# Fitting a nanobody to an HPt domain

The target was an HPt domain-containing protein from Bacteroidota, possibly just one domain of it. Its site was a mostly helical surface, with tyrosines and aliphatic side chains flanked by charged and polar ones.

Target sequence: MNSGANHNHFAFSHPFNDQYINELYDNDPILIDETFGDVIREYSPMLQDVFVCYRAGDIRALRSAIHRIKPLLGYVGLTSIQSECQQFESNCERDVFPSLHDDFATLSANLTSAKALIEGEKARLEAFLNSR

Starting nanobody: QVQLQESGGGLVQAGGSLRLSCAASGTLSDYSIVGWYRQAPGKEREFVATILSFGITKYADSVKGRFTISRDNAKNTVYLQMNSLKPEDTAVYYCAVKDIGGGVGGSVDTYWGQGTQVTVSS

Predicted starting complex, target first:
Amino acid sequence: MNSGANHNHFAFSHPFNDQYINELYDNDPILIDETFGDVIREYSPMLQDVFVCYRAGDIRALRSAIHRIKPLLGYVGLTSIQSECQQFESNCERDVFPSLHDDFATLSANLTSAKALIEGEKARLEAFLNSR
Amino acid sequence: QVQLQESGGGLVQAGGSLRLSCAASGTLSDYSIVGWYRQAPGKEREFVATILSFGITKYADSVKGRFTISRDNAKNTVYLQMNSLKPEDTAVYYCAVKDIGGGVGGSVDTYWGQGTQVTVSS
């Protein structure tokens, strides 16, 4: 932020990509905390849309729903799950639903777990910011 | 590759307004993070404002309530509306795009404009 000092470093824990987050937000933990909050607010509706599209059997809509939720994972530095989203989008271009069910089961489990991970890490960051 | 050009800077009296534009000459992805930064003489570059996908905006405390960032995807342009300007806002203002790359271990590709001077006289 405007302080210019780097004494406020917070180390994000696995599975969050600490270096990526700090590069993206210029080592600004207040901006990061606010962004995590906004992502949490947007995440559940987007995840619900992913499952709606999957249950409808609509591969194009499912691909689009995954494309929309993917950047939220990038904003919070869950880069491995972001990459899984990208791989699943590619698979939707080549495959049909019987072969996609296992891929989706894996991805959807990770997407479902991500919200709690984001909430937990935000709480850790808030504790750090309050103790400064 | 994205090339950025800032415009709209100039000299203005305190209390005045300016609107900065950042035009991209390449394609901006829907999820690129676009931001404004500023650097006063002898100081480090500091964050001013950013706009994420879906219209989420963030501001430095020093500019909250006075500056508004917005994005026009049809024109491939990001704007910074600066109201109630103060001499302390005097700086070169830079537009930056941070591209959220896909892939395992992702990297951030950052592209900078050349800057536009804003001078606020008292």
């Amino acid at each position: 932020m405007n302080s210019g000092a780097n004494h406020n470093h917070f180390a994000f824990s696995h599975p969050f990509n600490d270096q990526y987050i700090n590069e993206l937000y210029d080592n600004d933990p207040i901006l990061i905390d606010e962004t995590f909050g906004d992502v949490i607010r947007e995440y559940s509706p987007m995840l619900q849309d992913v499952f709606v599209c999957y249950r409808a059997g609509d591969i194009r809509a499912l691909r689009s729903a995954i494309h929309r939720i993917k950047p939220l994972l990038g904003y919070v530095g869950l880069t491995s799950i972001q990459s899984e989203c990208q791989q699943f989008e590619s698979n939707c271009e080549r495959d049909v639903f019987p072969s996609l069910h296992d891929d989706f089961a894996t991805l959807s489990a990770n997407l479902t777990s991500a919200k709690a991970l984001i909430e937990g890490e935000k709480a850790r960051l808030e504790a750090f910011l309050n103790s400064r | 590759q994205v090339q950025l050009q800032e415009s709209g800077g100039g000299l203005v009296q305190a209390g005045g307004s300016l609107r900065l534009s950042c035009a991209a000459s390449g394609t901006l992805s829907d999820y690129s993070i676009v931001g404004w930064y500023r650097q006063a003489p002898g100081k480090e570059r500091e964050f001013v404002a950013t706009i994420l996908s879906f219209g989420i905006t963030k501001y430095a405390d020093s500019v909250k309530g006075r500056f508004t960032i917005s994005r026009d995807n049809a024109k491939n342009t990001v704007y910074l509306q600066m109201n109630s300007l103060k001499p302390e806002d005097t700086a070169v203002y830079y537009c930056a795009v941070k591209d959220i790359g896909g892939g395992v271990g992702g990297s951030v590709d950052t592209y900078w404009g050349q800057g536009t001077q804003v001078t606020v006289s008292s």

Residues are numbered sequentially along each chain, not by an antibody scheme. Initially, the binder's CDR1 and CDR2 gathered around target Y75, CDR3 covered target Y20 and L24, and binder K58 and K98 formed salt bridges with target D38 and D26, respectively. However plausible, all structures and binding effects here were computed, not measured.

## Trial 1

Swapping F to Y at position 54, in CDR2, outperformed the starting design in silico. Phenylalanine had rested against target M46. Tyrosine also reached R68, P71 and L72 and hydrogen-bonded to the R68 backbone, suggesting that its hydroxyl anchored the ring. This design became the current lead.

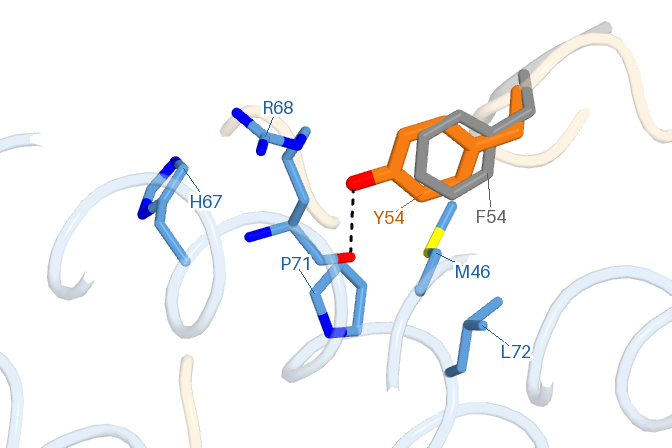
F to Y at position 54, with the old side chain gray, the new one orange, and target M46, R68, P71 and L72 blue. Throughout, dashed lines are the polar contacts of just the one model drawn; some don't hold up in repeat predictions, and the text doesn't count them.

## Trial 2

Together, L to A at position 52, Y to L at position 54 and G to I at position 102 were expected to hurt greatly. Binder A52 still touched target Y75, and I102 gained target K70, Q82 and Q86, but L54 lost target P71 and R68, including the backbone bond. That loss may have mattered, though no swap was isolated.

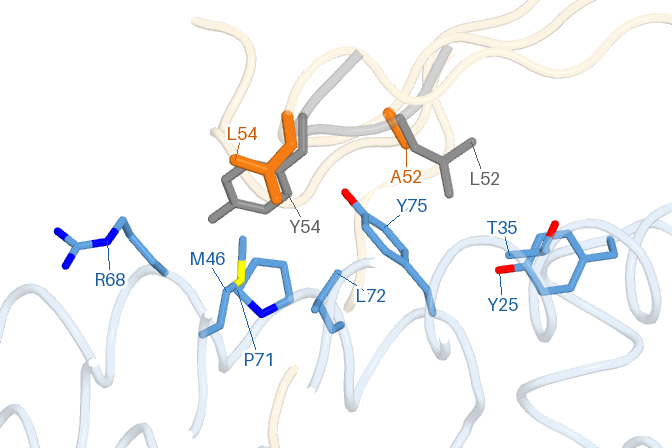
Y to L at position 54 and L to A at position 52, with target M46, R68, L72 and Y75.

## Trial 3

With I to H at position 56, the design badly underperformed the current lead in silico. Histidine retained target D38 and added a hydrogen bond to E42. However, binder F47 left target L31 and binder K58 lost its bond to the target E34 backbone, so the local gain apparently unsettled other contacts.

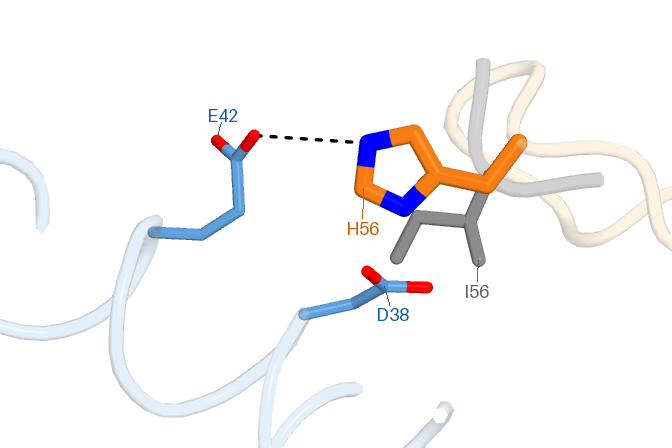
I to H at position 56, beside target D38 and E42.

## Trial 4

The CDR3 swaps I to T at position 100 and G to P at position 106 were expected to hurt. Isoleucine had lain against target Y20, L24, P71 and Y75, whereas the smaller threonine only grazed Y20 and L24. Position 106 stayed peripheral. Lost hydrophobic contact or a loop constrained by proline could have been responsible.

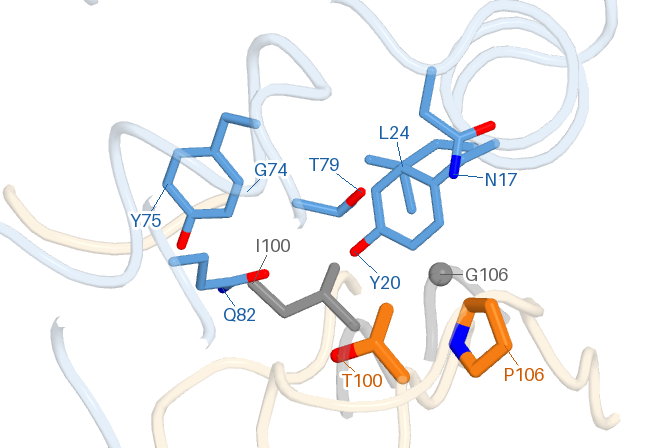
I to T at position 100 and G to P at position 106, with target N17, Y20, L24 and Y75.

## Trial 5

Combining L to Y at position 52 with G to Y at position 102 underperformed heavily in silico. Binder Y52 kept target Y75, reached Y25 and hydrogen-bonded to T35, while binder Y102 met target Q86. Although binder S53 lost its packing against Y75, the contacts did not readily explain the drop.

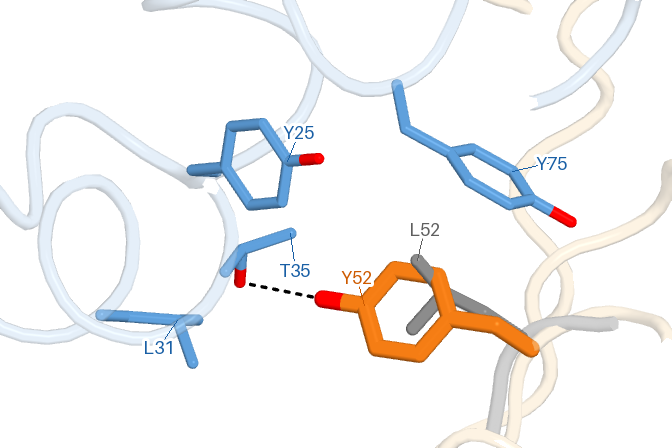
L to Y at position 52, among target Y25, L31, T35 and Y75.

## Trial 6

Alone, Y to N at position 54 was expected to hurt severely. N54 formed hydrogen bonds with target E42 and Y75 but abandoned M46, R68, P71 and L72. Polar bonds seemed a poor substitute for a well-seated ring.

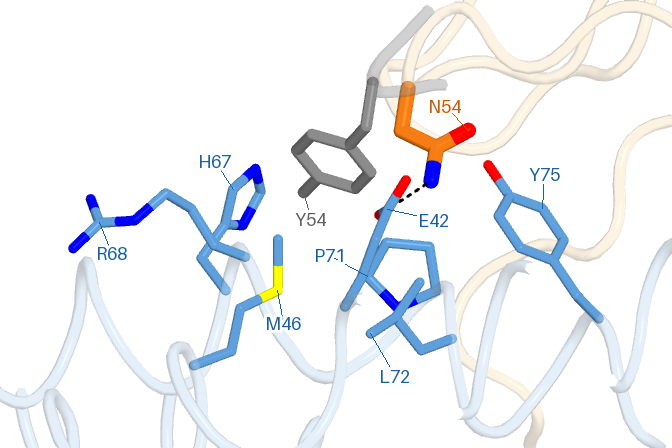
Y to N at position 54, with target E42, M46, R68 and Y75.

## Trial 7

A design carrying K to R at position 58 and I to G at position 100 underperformed by a wide margin in silico. Arginine paired with target D28 instead of D38 and left E34. Glycine surrendered isoleucine's hydrophobic packing, merely brushing target Y20 and L24. Either change might have been costly.

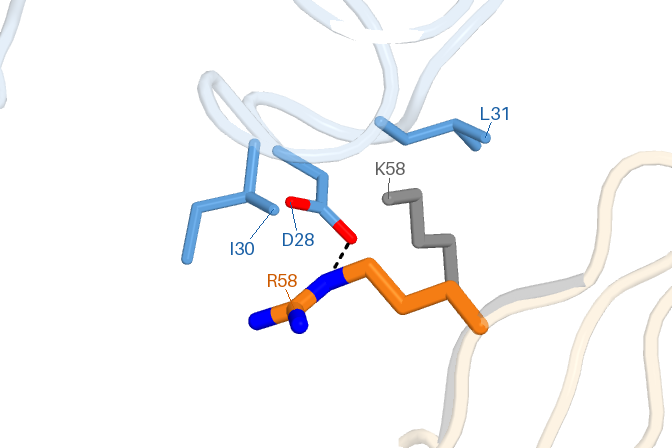
K to R at position 58, with the old binder overlaid on the new pose near target D28, I30 and L31.

## Trial 8

Swapping L to E at position 52, K to S at position 58 and I to S at position 100 was expected to hurt substantially. The new residues hydrogen-bonded to target Y75, D38 and Y20, respectively. Because polar groups must shed water to form such bonds, these probably could not repay the lost salt bridge and nonpolar packing.

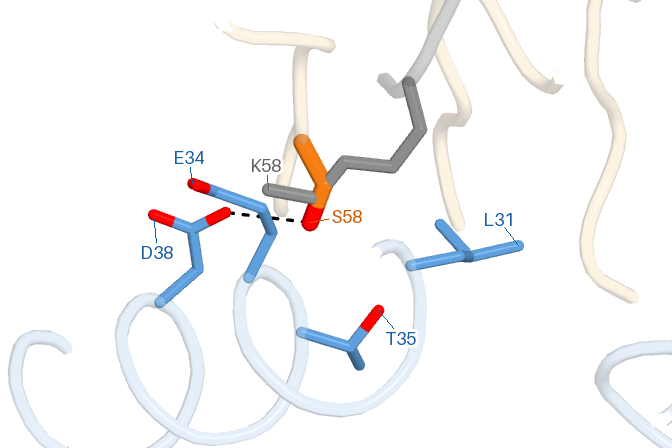
K to S at position 58, facing target L31, E34, T35 and D38.

## Trial 9

In silico, Y to R at position 54 with S to R at position 107 greatly underperformed the current lead. R54 held target M46 and bonded to the H67 and R68 backbones, but lost P71 and L72. Position 107 still only skimmed target Y20. Backbone bonding may have been insufficient without the ring, though the second arginine could also have contributed.

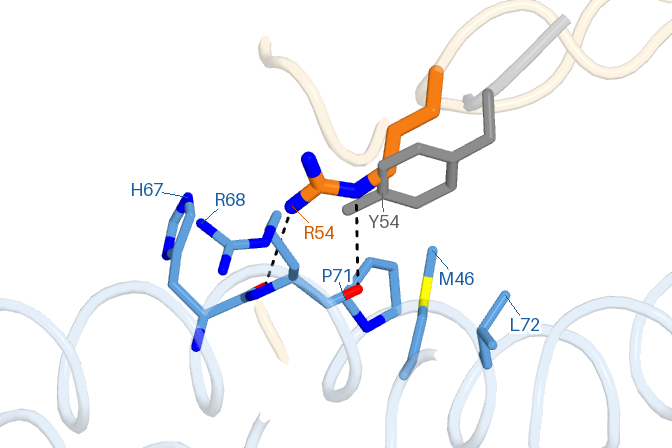
Y to R at position 54, with target M46, H67, R68, P71 and L72.

## Trial 10

The CDR1 swap Y to R at position 31 was expected to hurt. Tyrosine had contacted target H67, K70 and P71, hydrogen-bonding to K70. Arginine gave these up and placed a positive charge near that lysine, a likely source of repulsion.

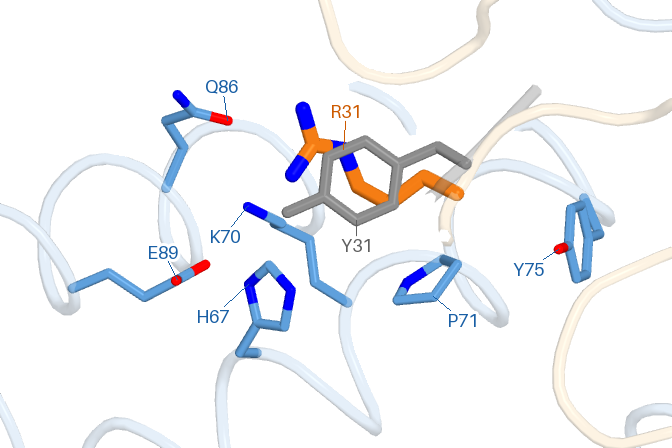
Y to R at position 31, near target H67, K70 and P71.

## Trial 11

Pairing Y to N at position 31 with Y to D at position 54 underperformed sharply in silico. The packing of both rings disappeared. N31 scarcely reached the target, and D54 sat near target E42, where like charges presumably repelled.

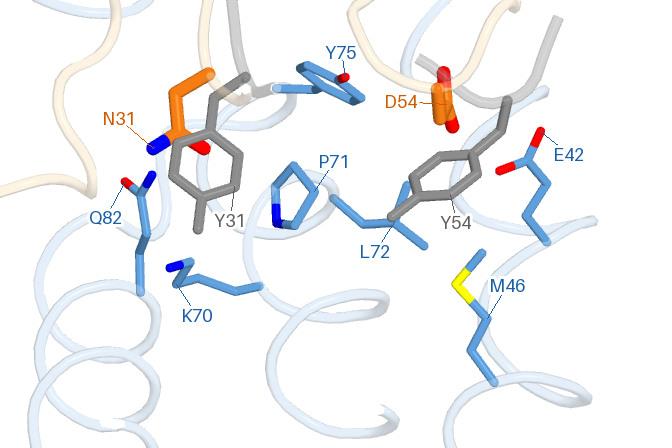
Y to D at position 54 and Y to N at position 31, with target E42, M46, K70 and P71.

## Trial 12

The combination of S to L at position 53, I to T at position 100 and G to I at position 102 outperformed the current lead in silico. Leucine gave up serine's side-chain bond to target Y75, kept the backbone bond and added packing against P71. T100 retained only target Y20, while I102 spread across target Q82, S83 and Q86, where glycine had offered little. New packing plausibly outweighed the loss at position 100, and all three swaps were carried forward.

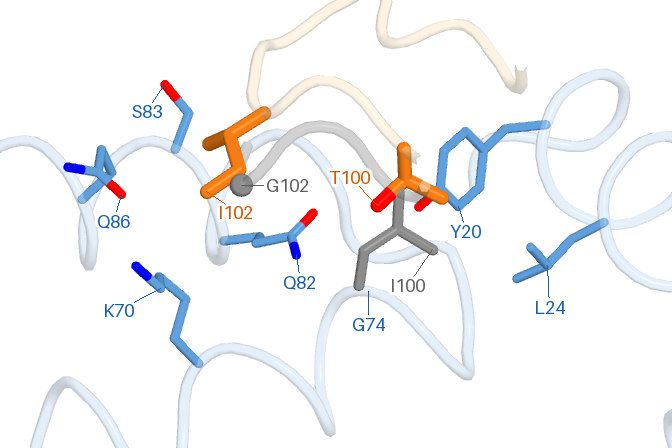
I to T at position 100 and G to I at position 102, with target Y20, L24, Q82, S83 and Q86.

## Trial 13

Changing L to F at position 53 and Y to G at position 54 was expected to hurt greatly. Phenylalanine reproduced leucine's contacts with target P71 and Y75, but glycine made no lasting contact. The missing tyrosine was the likelier cause.

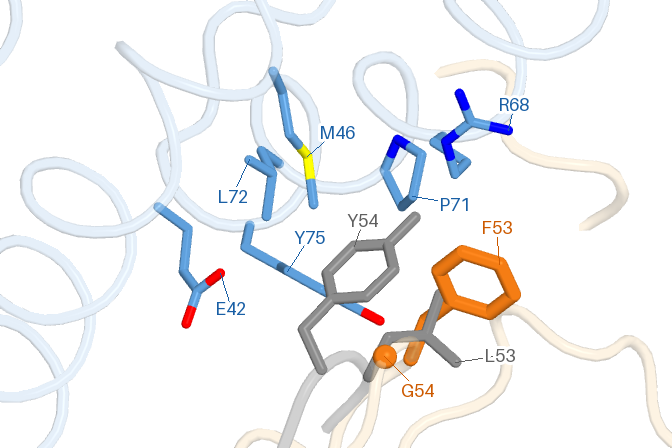
L to F at position 53 and Y to G at position 54, with target M46, R68, P71 and Y75.

## Trial 14

Reverting L to S at position 53 underperformed markedly in silico. Serine recovered its side-chain bond to target Y75 but lost P71. This lone swap showed that the current lead depended on leucine, probably for its nonpolar contact with the proline ring.

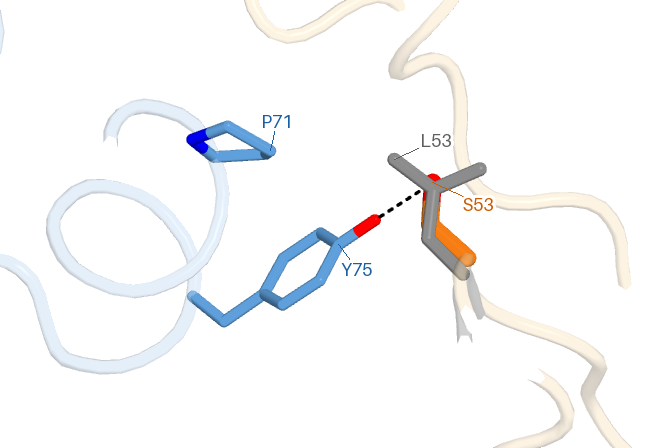
L to S at position 53, beside target P71 and Y75.

## Trial 15

Introducing K to H at position 58 and G to Y at position 103 was expected to make little difference. Histidine kept target L31 and E34, exchanging the D38 salt bridge for hydrogen bonds to E34 and D38. Y103 gained contact with target Y20. The changes may have balanced out, and neither was kept.

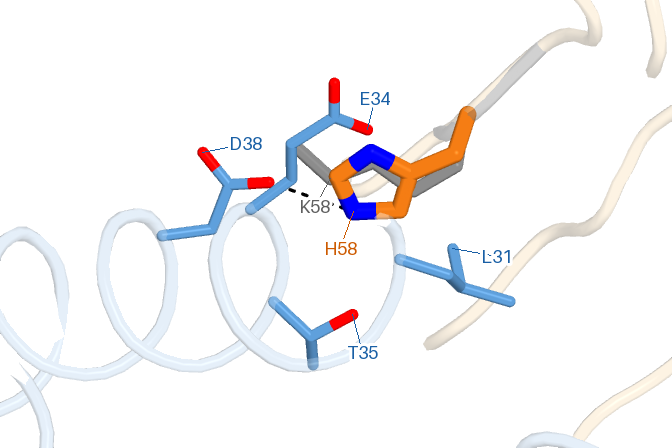
K to H at position 58, with target L31, E34 and D38.

## Trial 16

With Y to D at position 31 and G to T at position 101, the design outperformed the current lead in silico. D31 kept target P71, stopped packing against K70 and bonded through its backbone to Y75. Position 101 had no persistent target contact before or after. An acid may have suited the surroundings of target K70, although no salt bridge appeared, or threonine may have shaped CDR3. Both swaps were retained.

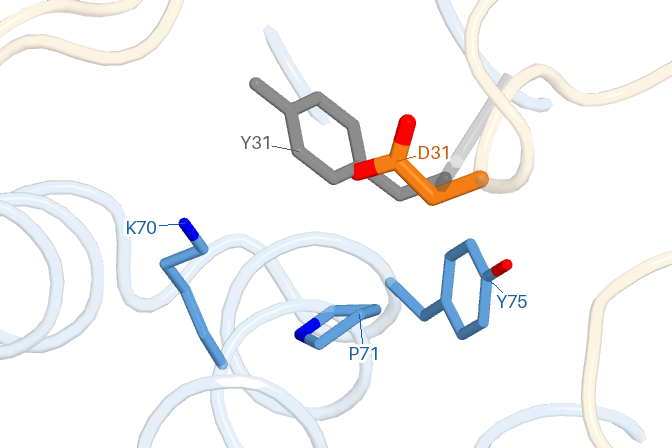
Y to D at position 31, near target K70, P71 and Y75.

## Trial 17

The swap G to S at position 105 roughly matched the current lead in silico and was not adopted. Glycine's backbone bond to target N17 vanished, and the contacts of binder T100 and I102 shifted. That bond therefore seemed dispensable.

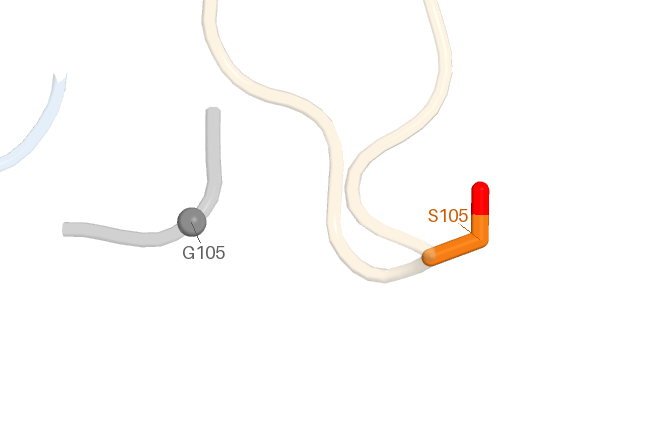
G to S at position 105, with the old binder overlaid on the new pose and no target residue near enough to draw.

## Trial 18

Taken together, D to N at position 31, L to S at position 53 and G to N at position 106 were expected to hurt. N31 lost the backbone bond to target Y75, and S53 again lacked contact with target P71. New packing by N106 against target Y20 and T79 apparently did not compensate.

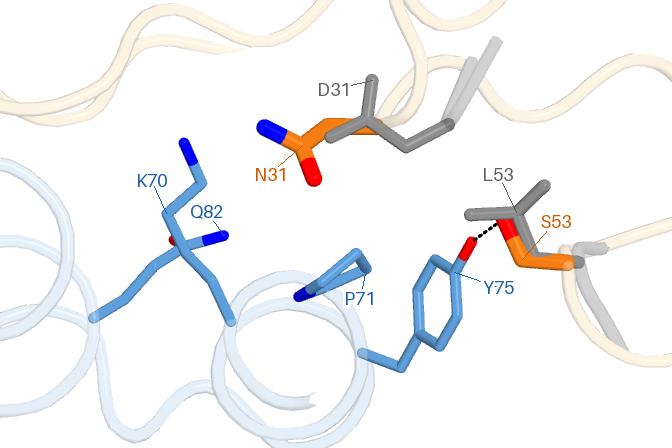
D to N at position 31 and L to S at position 53, with target K70, P71 and Y75.

## What the target asked of a binder

The best design came from trial 16 and far outperformed the start in silico, with a confidently predicted interface. Its new residues were D31, L53, Y54, T100, T101 and I102.

Final nanobody: QVQLQESGGGLVQAGGSLRLSCAASGTLSDDSIVGWYRQAPGKEREFVATILLYGITKYADSVKGRFTISRDNAKNTVYLQMNSLKPEDTAVYYCAVKDTTIGVGGSVDTYWGQGTQVTVSS

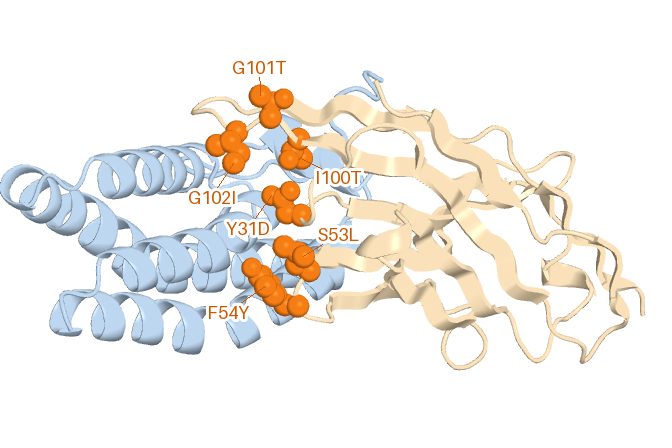
The final complex, with the target pale blue, the binder pale orange and side chains that differ from the start as orange spheres.

The predictions most clearly favored two CDR2 residues: tyrosine at 54, combining packing against target M46 and L72 with a bond to the R68 backbone, and leucine at 53, covering target P71 and Y75. Around them, aliphatic L52 and I56 remained, and position 58 appeared to suit a side chain touching target L31 and E34 while bonding to D38. Binder I33, F47 and V108 supplied nonpolar contacts, and Y37 and K98 engaged target D26, though none was varied. D31, T100, T101 and I102 were favored only in combinations, so their individual value remained uncertain.

The predictions disfavored removing the ring at 54, placing like charges near target K70 or E42, and, in most cases, trading nonpolar packing for additional hydrogen bonds.